# Nanobody replacements against Staphylococcus precorrin-2 dehydrogenase

Target, precorrin-2 dehydrogenase from Staphylococcus (possibly one domain of the protein): MIPLMFDISDKQVVVIGGGKVAERRVQTLAQYTKHILVISPTLTDVLQKLFENSVIKWCKREFQVADVQTASLIIVATNDSATNKQVLEAKPHHALVNYAEDVTAGDIAFPSILQRGKLTLSVSTQGASPRTHFSNTTRIS

Starting binder, a 114-residue nanobody (VHH): QVQLVESGGGLVQVGGSLRLSCVVSGSIFALYTVGWYRQAPGKRREMVADISVVDKTKYAGSVKGRFTISRDNAKKTSYLQMNNVKPEDTGVYYCRLDNGGSYWGQGTQVTVSS

Co-folded model of the target and the binder:
């Protein structure tokens, strides 16, 4: 994978799932776009609060294949192989997909991000957890 | 572009009360845990209180029962109510936003006099 800066400010983001994985992705993505739709029968307390504050839109139901038709970026935050297959088959050709439980199966990955003023650093260790050691050690892959 | 402006600092007598405010602009305030930290001269900056996205609060033992943190997402503002202040509460108070990275204000001076 090549590291890129991707401007999503005007991109529709569809997040499938409302658990802790979805929560983590949304908290990152919502810093960069207002156009986040979460599709899930339930949300975590944090996601519910973000919906109440109009940070995200919420579709309170199970995923349907039509939901990805307007997406530029799709976050599959479930561990359901049937959903993964449906997204792959139904998504627009131009849409990028991240499978949060299997980053190698999708088009994009989310590195660890550190911001200090105007400086942004991103670190990826291909499945290791650099966040625990980022401030004390530097690992670059 | 994210700005945090603390206010409400000043001189307060031992046993008195003071309310600090942190007004945030240039961010989606609701995404962040808000923290209040303080630094006395010659000491490290220490956590005083924080309030999560879901309004869960945490306090340093030295201020628990005396200080109250709150937030108002509509006003993009956090408050630190300081009651029954002690000389050890003297220092510069900083507001912090945290969501994987952090933003800091410039601080407001609190001086507790006897």
């Amino acid at each position: 994978m090549i590291p890129l800066m991707f401007d999503i400010s005007d991109k529709q983001v569809v997040v499938i799932g409302g658990g802790k994985v979805a929560e983590r992705r949304v908290q990152t993505l919502a810093q960069y776009t207002k156009h986040i739709l979460v599709i899930s029968p339930t949300l975590t307390d944090v996601l519910q609060k973000l919906f109440e504050n109009s940070v995200i839109k919420w579709c309170k139901r199970e995923f349907q294949v039509a939901d990805v038709q307007t997406a530029s970026l799709i976050i599959v935050a479930t561990n359901d192989s049937a959903t993964n297959k449906q997204v792959l088959e139904a998504k627009p050709h131009h849409a990028l997909v991240n499978y949060a439980e299997d980053v190698t199966a999708g088009d994009i990955a989310f590195p660890s991000i550190l911001q200090r003023g105007k400086l942004t650093l991103s670190v990826s260790t291909q499945g290791a957890s650099p966040r625990t050691h980022f401030s004390n050690t530097t690992r670059i892959s | 572009q994210v700005q945090l402006v603390e206010s409400g600092g000043g001189l307060v007598q031992v046993g008195g009360s003071l309310r600090l405010s942190c007004v945030v602009s240039g961010s989606i305030f609701a995404l962040y845990t808000v923290g209040w930290y303080r630094q006395a001269p010659g000491k490290r900056r220490e956590m005083v209180a924080d309030i999560s996205v879901v309004d869960k609060t945490k306090y340093a033992g030295s201020v628990k029962g005396r200080f109250t943190i709150s937030r108002d997402n509509a006003k993009k503002t956090s408050y630190l109510q300081m009651n029954n202040v002690k000389p050890e509460d003297t220092g510069v108070y900083y507001c912090r936003l945290d969501n994987g990275g952090s933003y800091w204000g410039q601080g407001t001076q609190v001086t507790v006099s006897s």

The site spans a helical stretch of the target from Gln27 to Tyr32, a second from Asp45 to Asn53, adjoining loop residues including Val55, and a strand from Ile113 to Arg116. At the start, the binder's CDR1 lies against target Ala30, Gln31, Leu50, Asn53 and Val55. CDR2 meets target Asp45, Val46 and Lys49, and CDR3 reaches target Gln27. Numbering is sequential along each chain and follows no antibody scheme.

All structures and binding effects here are computed predictions, not experimental measurements.

## Design 1: L31Y and Y32F

Two CDR1 residues change together. Binder Leu31, which packs against target Ala30, Gln31 and Leu50, becomes tyrosine, and binder Tyr32, which only grazes target Gln31, becomes phenylalanine. The pair is predicted to be severely damaging and is dropped. No reliable bound arrangement emerges. A large phenolic ring may not fit where leucine sits, though the effects of the two replacements cannot be separated.

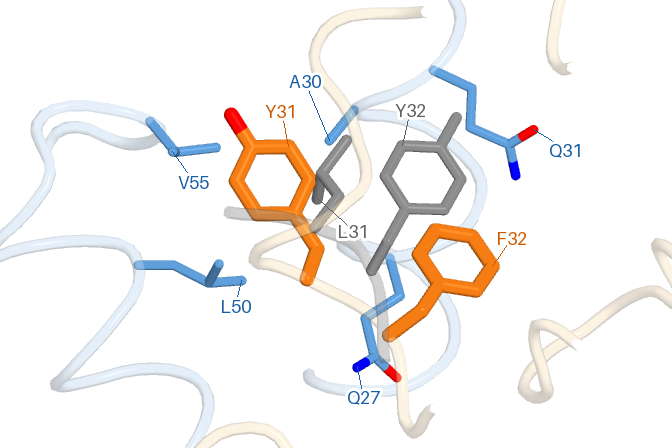
L31Y and Y32F near target Ala30, Gln31 and Leu50, with old side chains in gray, new ones in orange and target residues in blue. Each close-up shows one of several predicted models, with close polar atoms joined by dashes; some don't hold up in repeat predictions, and the text doesn't count them.

## Design 2: D98N

Binder Asp98, in CDR3, has no consistent contact with the target and is replaced by its neutral counterpart, asparagine. This is predicted to be tolerated, with no real change, so the starting design stays. Asn98 makes no lasting contact either, which suggests that the charge here matters little to the interface.

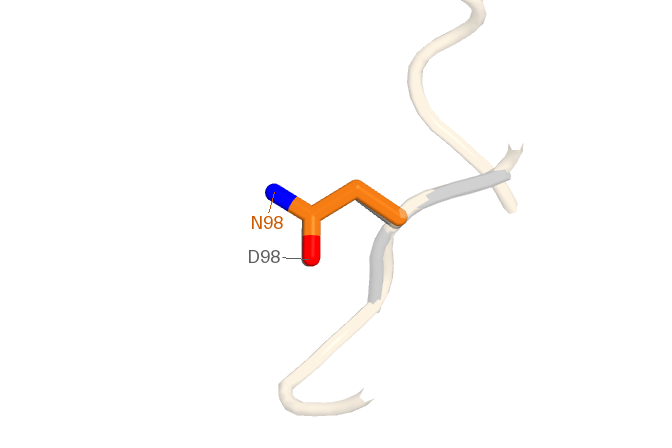
D98N, with no target residue close enough to be drawn.

## Design 3: N99K

Lysine takes the place of binder Asn99, which hydrogen bonds to the backbone of target Gln27. The replacement is predicted to weaken binding and is not kept. Lys99 finds no steady partner, and CDR1 loses the packing of Ile28 on target Val55 and of Leu31 on target Gln31. A long, charged side chain seems poorly suited to this spot against the helix.

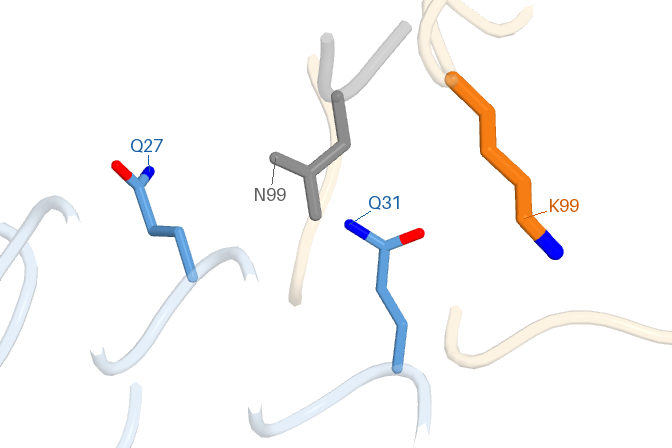
N99K beside target Gln27 and Gln31.

## Design 4: I28Q

In CDR1, binder Ile28 rests on target Val55 and is changed to glutamine. Binding is predicted to strengthen, and this becomes the best design so far. Gln28 still packs on Val55 and adds a hydrogen bond to the backbone of target Ala30. The likely benefit is that its methylene groups preserve the nonpolar contact while its amide does something isoleucine cannot.

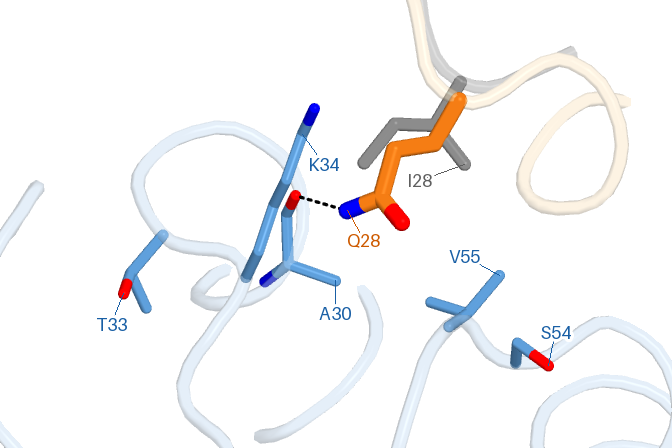
I28Q with target Ala30, Thr33, Lys34, Ser54 and Val55.

## Design 5: A30H and N99T

Binder Ala30, which packs on target Asn53, becomes histidine. Binder Asn99, hydrogen bonded to the backbone of target Gln27 and through its own backbone to target Gln31, becomes threonine. Together they are predicted to weaken binding greatly, and neither is retained. The model cannot place this binder with confidence. Histidine may crowd Asn53, or the short, branched threonine may fit the helix poorly, or both.

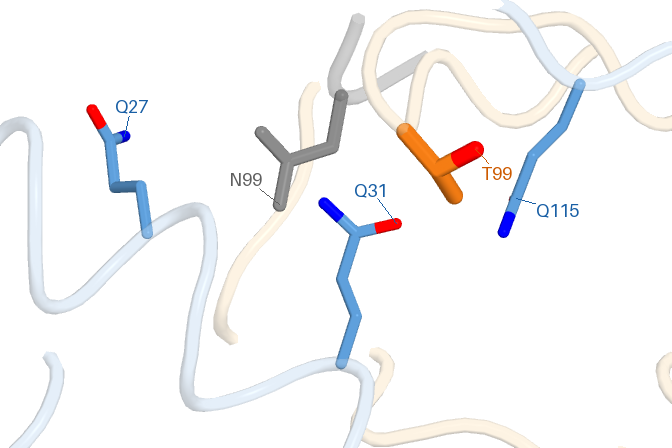
N99T overlaid on the earlier design's pose, near target Gln27, Gln31 and Gln115.

## Design 6: G101D

Aspartate replaces binder Gly101, a CDR3 residue in faint contact with target Gln115. The replacement is predicted to be highly damaging and is discarded. Asp101 forms a salt bridge with target Arg116, but binder Asn99 loses its hydrogen bonds to target Gln27 and Gln31. Reaching the arginine may draw the loop away from the helix, at a cost that the new charge pair does not repay.

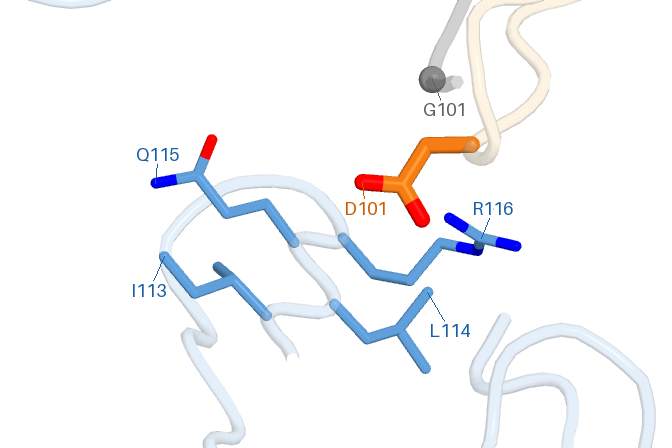
G101D alongside target Ile113, Leu114, Gln115 and Arg116.

## Design 7: G101I

The same binder glycine, just brushing target Gln115, now becomes isoleucine. This is predicted to be tolerated without a clear gain, so the I28Q design remains the best so far. Ile101 packs on Gln115. There appears to be room for a nonpolar side chain, but in this loop the added contact counts for little.

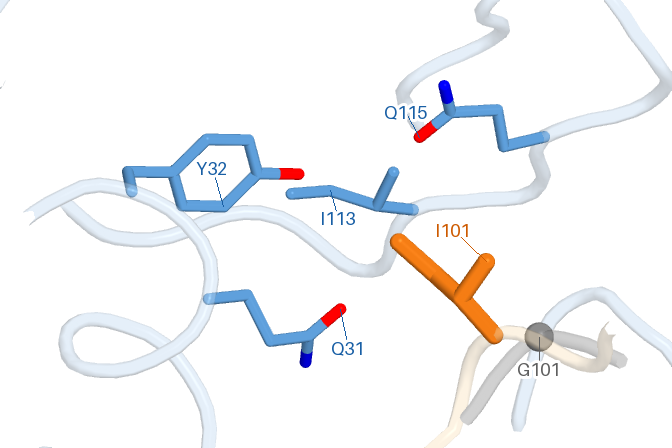
G101I among target Gln31, Tyr32, Ile113 and Gln115.

## Design 8: N99L and G100D

Binder Asn99, with its hydrogen bonds to target Gln27 and Gln31, becomes leucine, while binder Gly100, which skims target Ile113, becomes aspartate. The combination is predicted to be advantageous, and both replacements join I28Q in the best design so far.

Leu99 packs against target Gln27 and Gln31, Asp100 hydrogen bonds to that same Gln31, and binder Leu31 gains contact with target Val55. Glutamine offers both a carbon stem to pack on and an amide to bond with, so these neighbors may divide the work, although this design cannot show what each contributes.

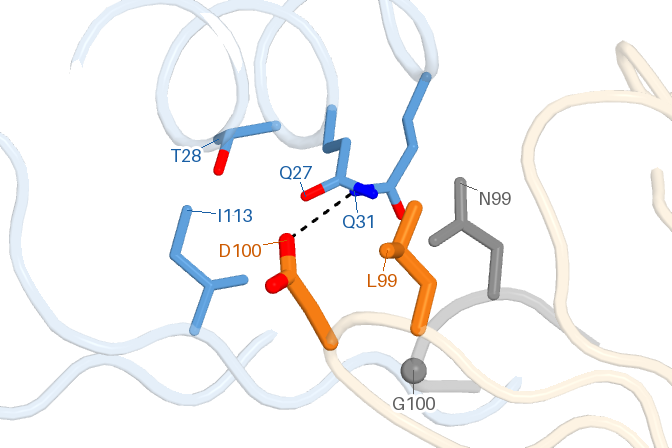
N99L and G100D with target Gln27, Thr28, Gln31 and Ile113.

## Design 9: Y103T

Binder Tyr103, at the end of CDR3, packs on target Gln115 and is shortened to threonine. Predicted binding is weaker, so the tyrosine stays. Thr103 has no stable contact with the target, and binder Leu31 no longer packs on target Val55. Threonine is probably too small to cover the surface that the aromatic ring reaches.

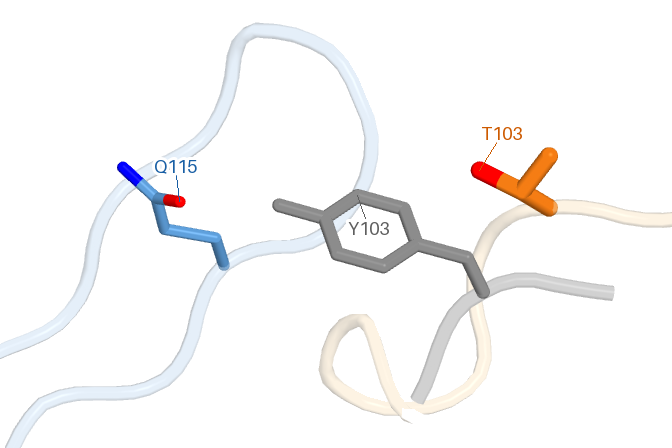
Y103T next to target Gln115.

## Design 10: L31K

Binder Leu31, now nestled among target Ala30, Gln31, Leu50 and Val55, is exchanged for lysine. The exchange is predicted to be very damaging and is set aside. The complex no longer has a well-defined modelled geometry. This patch is mostly nonpolar, and burying a charge there would probably be costly.

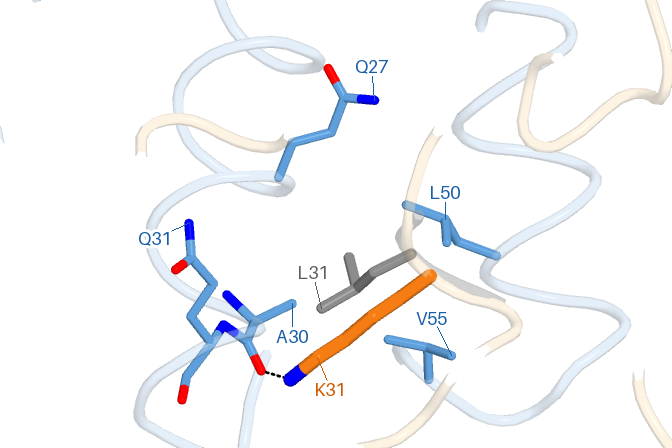
L31K with target Gln27, Ala30, Gln31, Leu50 and Val55.

## Design 11: D100V

Valine replaces binder Asp100, which hydrogen bonds to target Gln31. This is predicted to weaken binding, and aspartate is retained. Val100 packs on target Ile113, but its side chain cannot form the hydrogen bond. The comparison suggests that the polar link to the helix is worth more here than nonpolar contact with the strand.

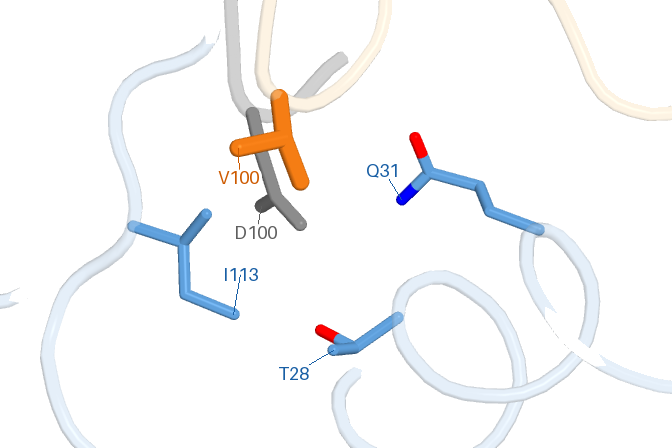
D100V near target Thr28, Gln31 and Ile113.

## Design 12: S102A

Binder Ser102, only lightly touching target Gln115, loses its hydroxyl to become alanine. The replacement is predicted to be tolerated, leaving binding about level, and it is not carried forward. Ala102 has only glancing contact with target Gln115 and Arg116. The hydroxyl apparently does little for the interface at this stage.

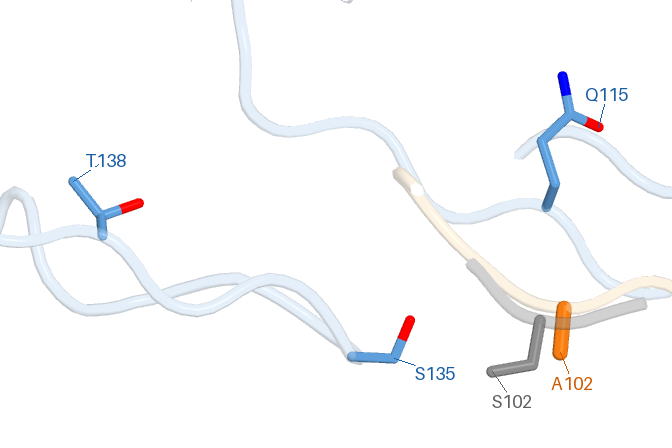
S102A with target Gln115, Ser135 and Thr138.

## Design 13: V53Y

In CDR2, binder Val53 packs against target Lys49 and is enlarged to tyrosine. A large loss of binding is predicted, and the valine is kept. No dependable bound structure is available to explain the loss. One possibility is that the ring is too bulky for the space beside the helix carrying Lys49.

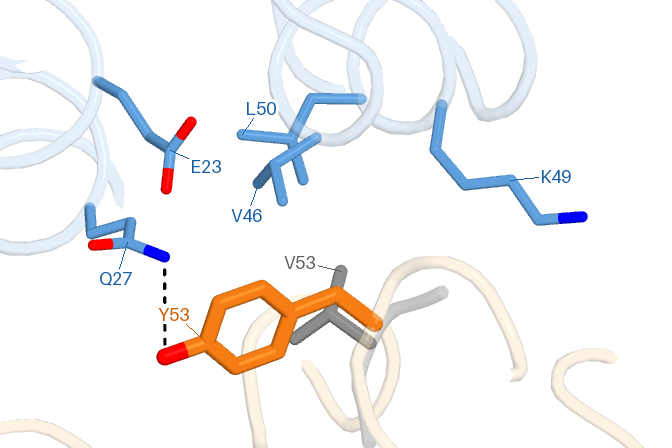
V53Y near target Gln27, Val46, Lys49 and Leu50.

## Design 14: G101I

Isoleucine again replaces binder Gly101, which now follows Leu99 and Asp100 and makes marginal contact with target Leu114 and Gln115. In this setting it is predicted to strengthen binding, and it enters the best design so far.

Ile101 packs on target Gln31, Tyr32 and Gln115, and its backbone hydrogen bonds to that Gln31. Binder Tyr32 now packs on target Gln31, and binder Asp100 gains a hydrogen bond to target Thr28. There are apparent costs: binder Arg96 comes near the like-charged target Arg116, binder Leu31 loses target Val55, and framework Asn73 loses its hydrogen bond to target Asn53.

Because the same replacement makes little difference in design 7, its value seems to depend on the residues at 99 and 100. They may position the loop so that isoleucine can span helix and strand.

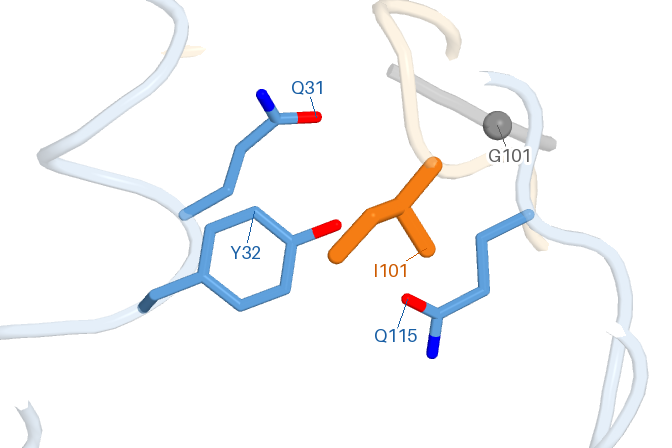
G101I with target Gln31, Tyr32 and Gln115, the earlier binder overlaid on this design's pose.

## Design 15: L31S

Serine is substituted for binder Leu31, which packs on target Ala30, Gln31 and Leu50. This is predicted to weaken binding sharply and is rejected. Ser31 only brushes target Ala30, Leu50 and Val55, and the return of the hydrogen bond from binder Asn73 to target Asn53 does not compensate. Taken with the tyrosine and lysine variants, this suggests that the patch needs a nonpolar side chain of about leucine's size.

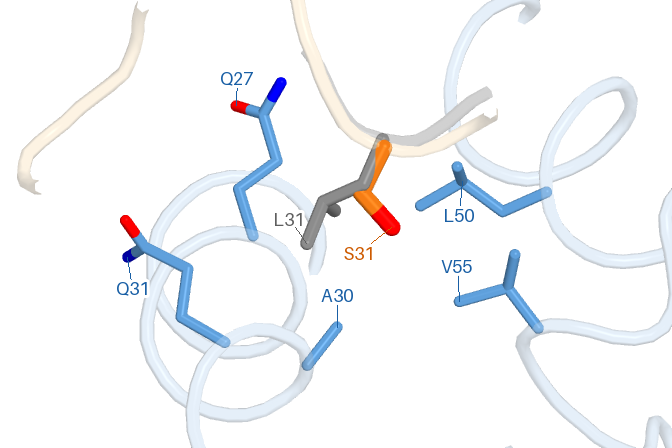
L31S with target Gln27, Ala30, Gln31, Leu50 and Val55.

## Design 16: L99V and S102W

Binder Leu99, packed on target Gln27 and Gln31, becomes valine. Binder Ser102, which by now shares a backbone-to-backbone hydrogen bond with target Gln115 and packs on target Arg116, becomes tryptophan. The pair is predicted to be strongly damaging, and neither is adopted. The binder's placement becomes uncertain. Valine may fall short of the glutamines, and tryptophan may crowd the strand, but neither is tested alone.

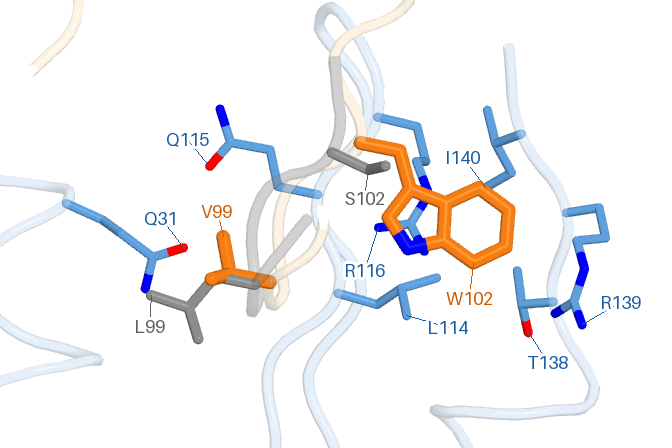
S102W and L99V overlaid on the earlier design's pose, near target Gln31, Leu114, Gln115 and Arg116.

## The final design and what the target favors

Design 14 is the best overall, carrying I28Q, N99L, G100D and G101I. It is predicted to bind far more strongly than the starting nanobody, with a confidently modelled interface.

Final sequence: QVQLVESGGGLVQVGGSLRLSCVVSGSQFALYTVGWYRQAPGKRREMVADISVVDKTKYAGSVKGRFTISRDNAKKTSYLQMNNVKPEDTGVYYCRLDLDISYWGQGTQVTVSS

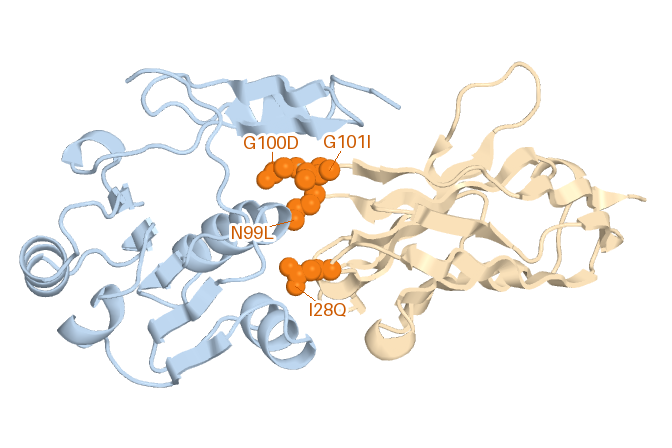
The whole final complex, with the target pale blue, the binder pale orange and side chains that differ from the start as orange spheres.

In CDR1, the predictions favor leucine at binder position 31, filling the patch formed by target Ala30, Gln31 and Leu50. At binder position 28 they favor glutamine, which combines packing on target Val55 with a hydrogen bond to the target backbone. In CDR2, compact Val53 and Val54 lie on the helix bearing target Asp45, Val46 and Lys49, while binder Asp55 forms a salt bridge with Lys49. Of these binder residues, only Val53 is tested.

In CDR3, the favored pattern is nonpolar, acidic, nonpolar: Leu99, Asp100 and Ile101 all engage target Gln31, the hub of the site. Asp100 also hydrogen bonds to target Thr28, and the backbones of binder Asp100 and Ser102 pair with that of target Gln115. A small residue appears sufficient at binder position 102, and tyrosine is preferred to threonine at 103.

The predictions argue against lysine at binder positions 31 and 99, serine at 31, tyrosine at 53 and valine at 100. Added bulk at 30, 31 or 102 is suspect, though seen only in paired replacements. Aspartate at 101, tried beside Asn99, is also disfavored: a salt bridge to target Arg116 appears to be a poor trade when it costs the loop its hold on the helix.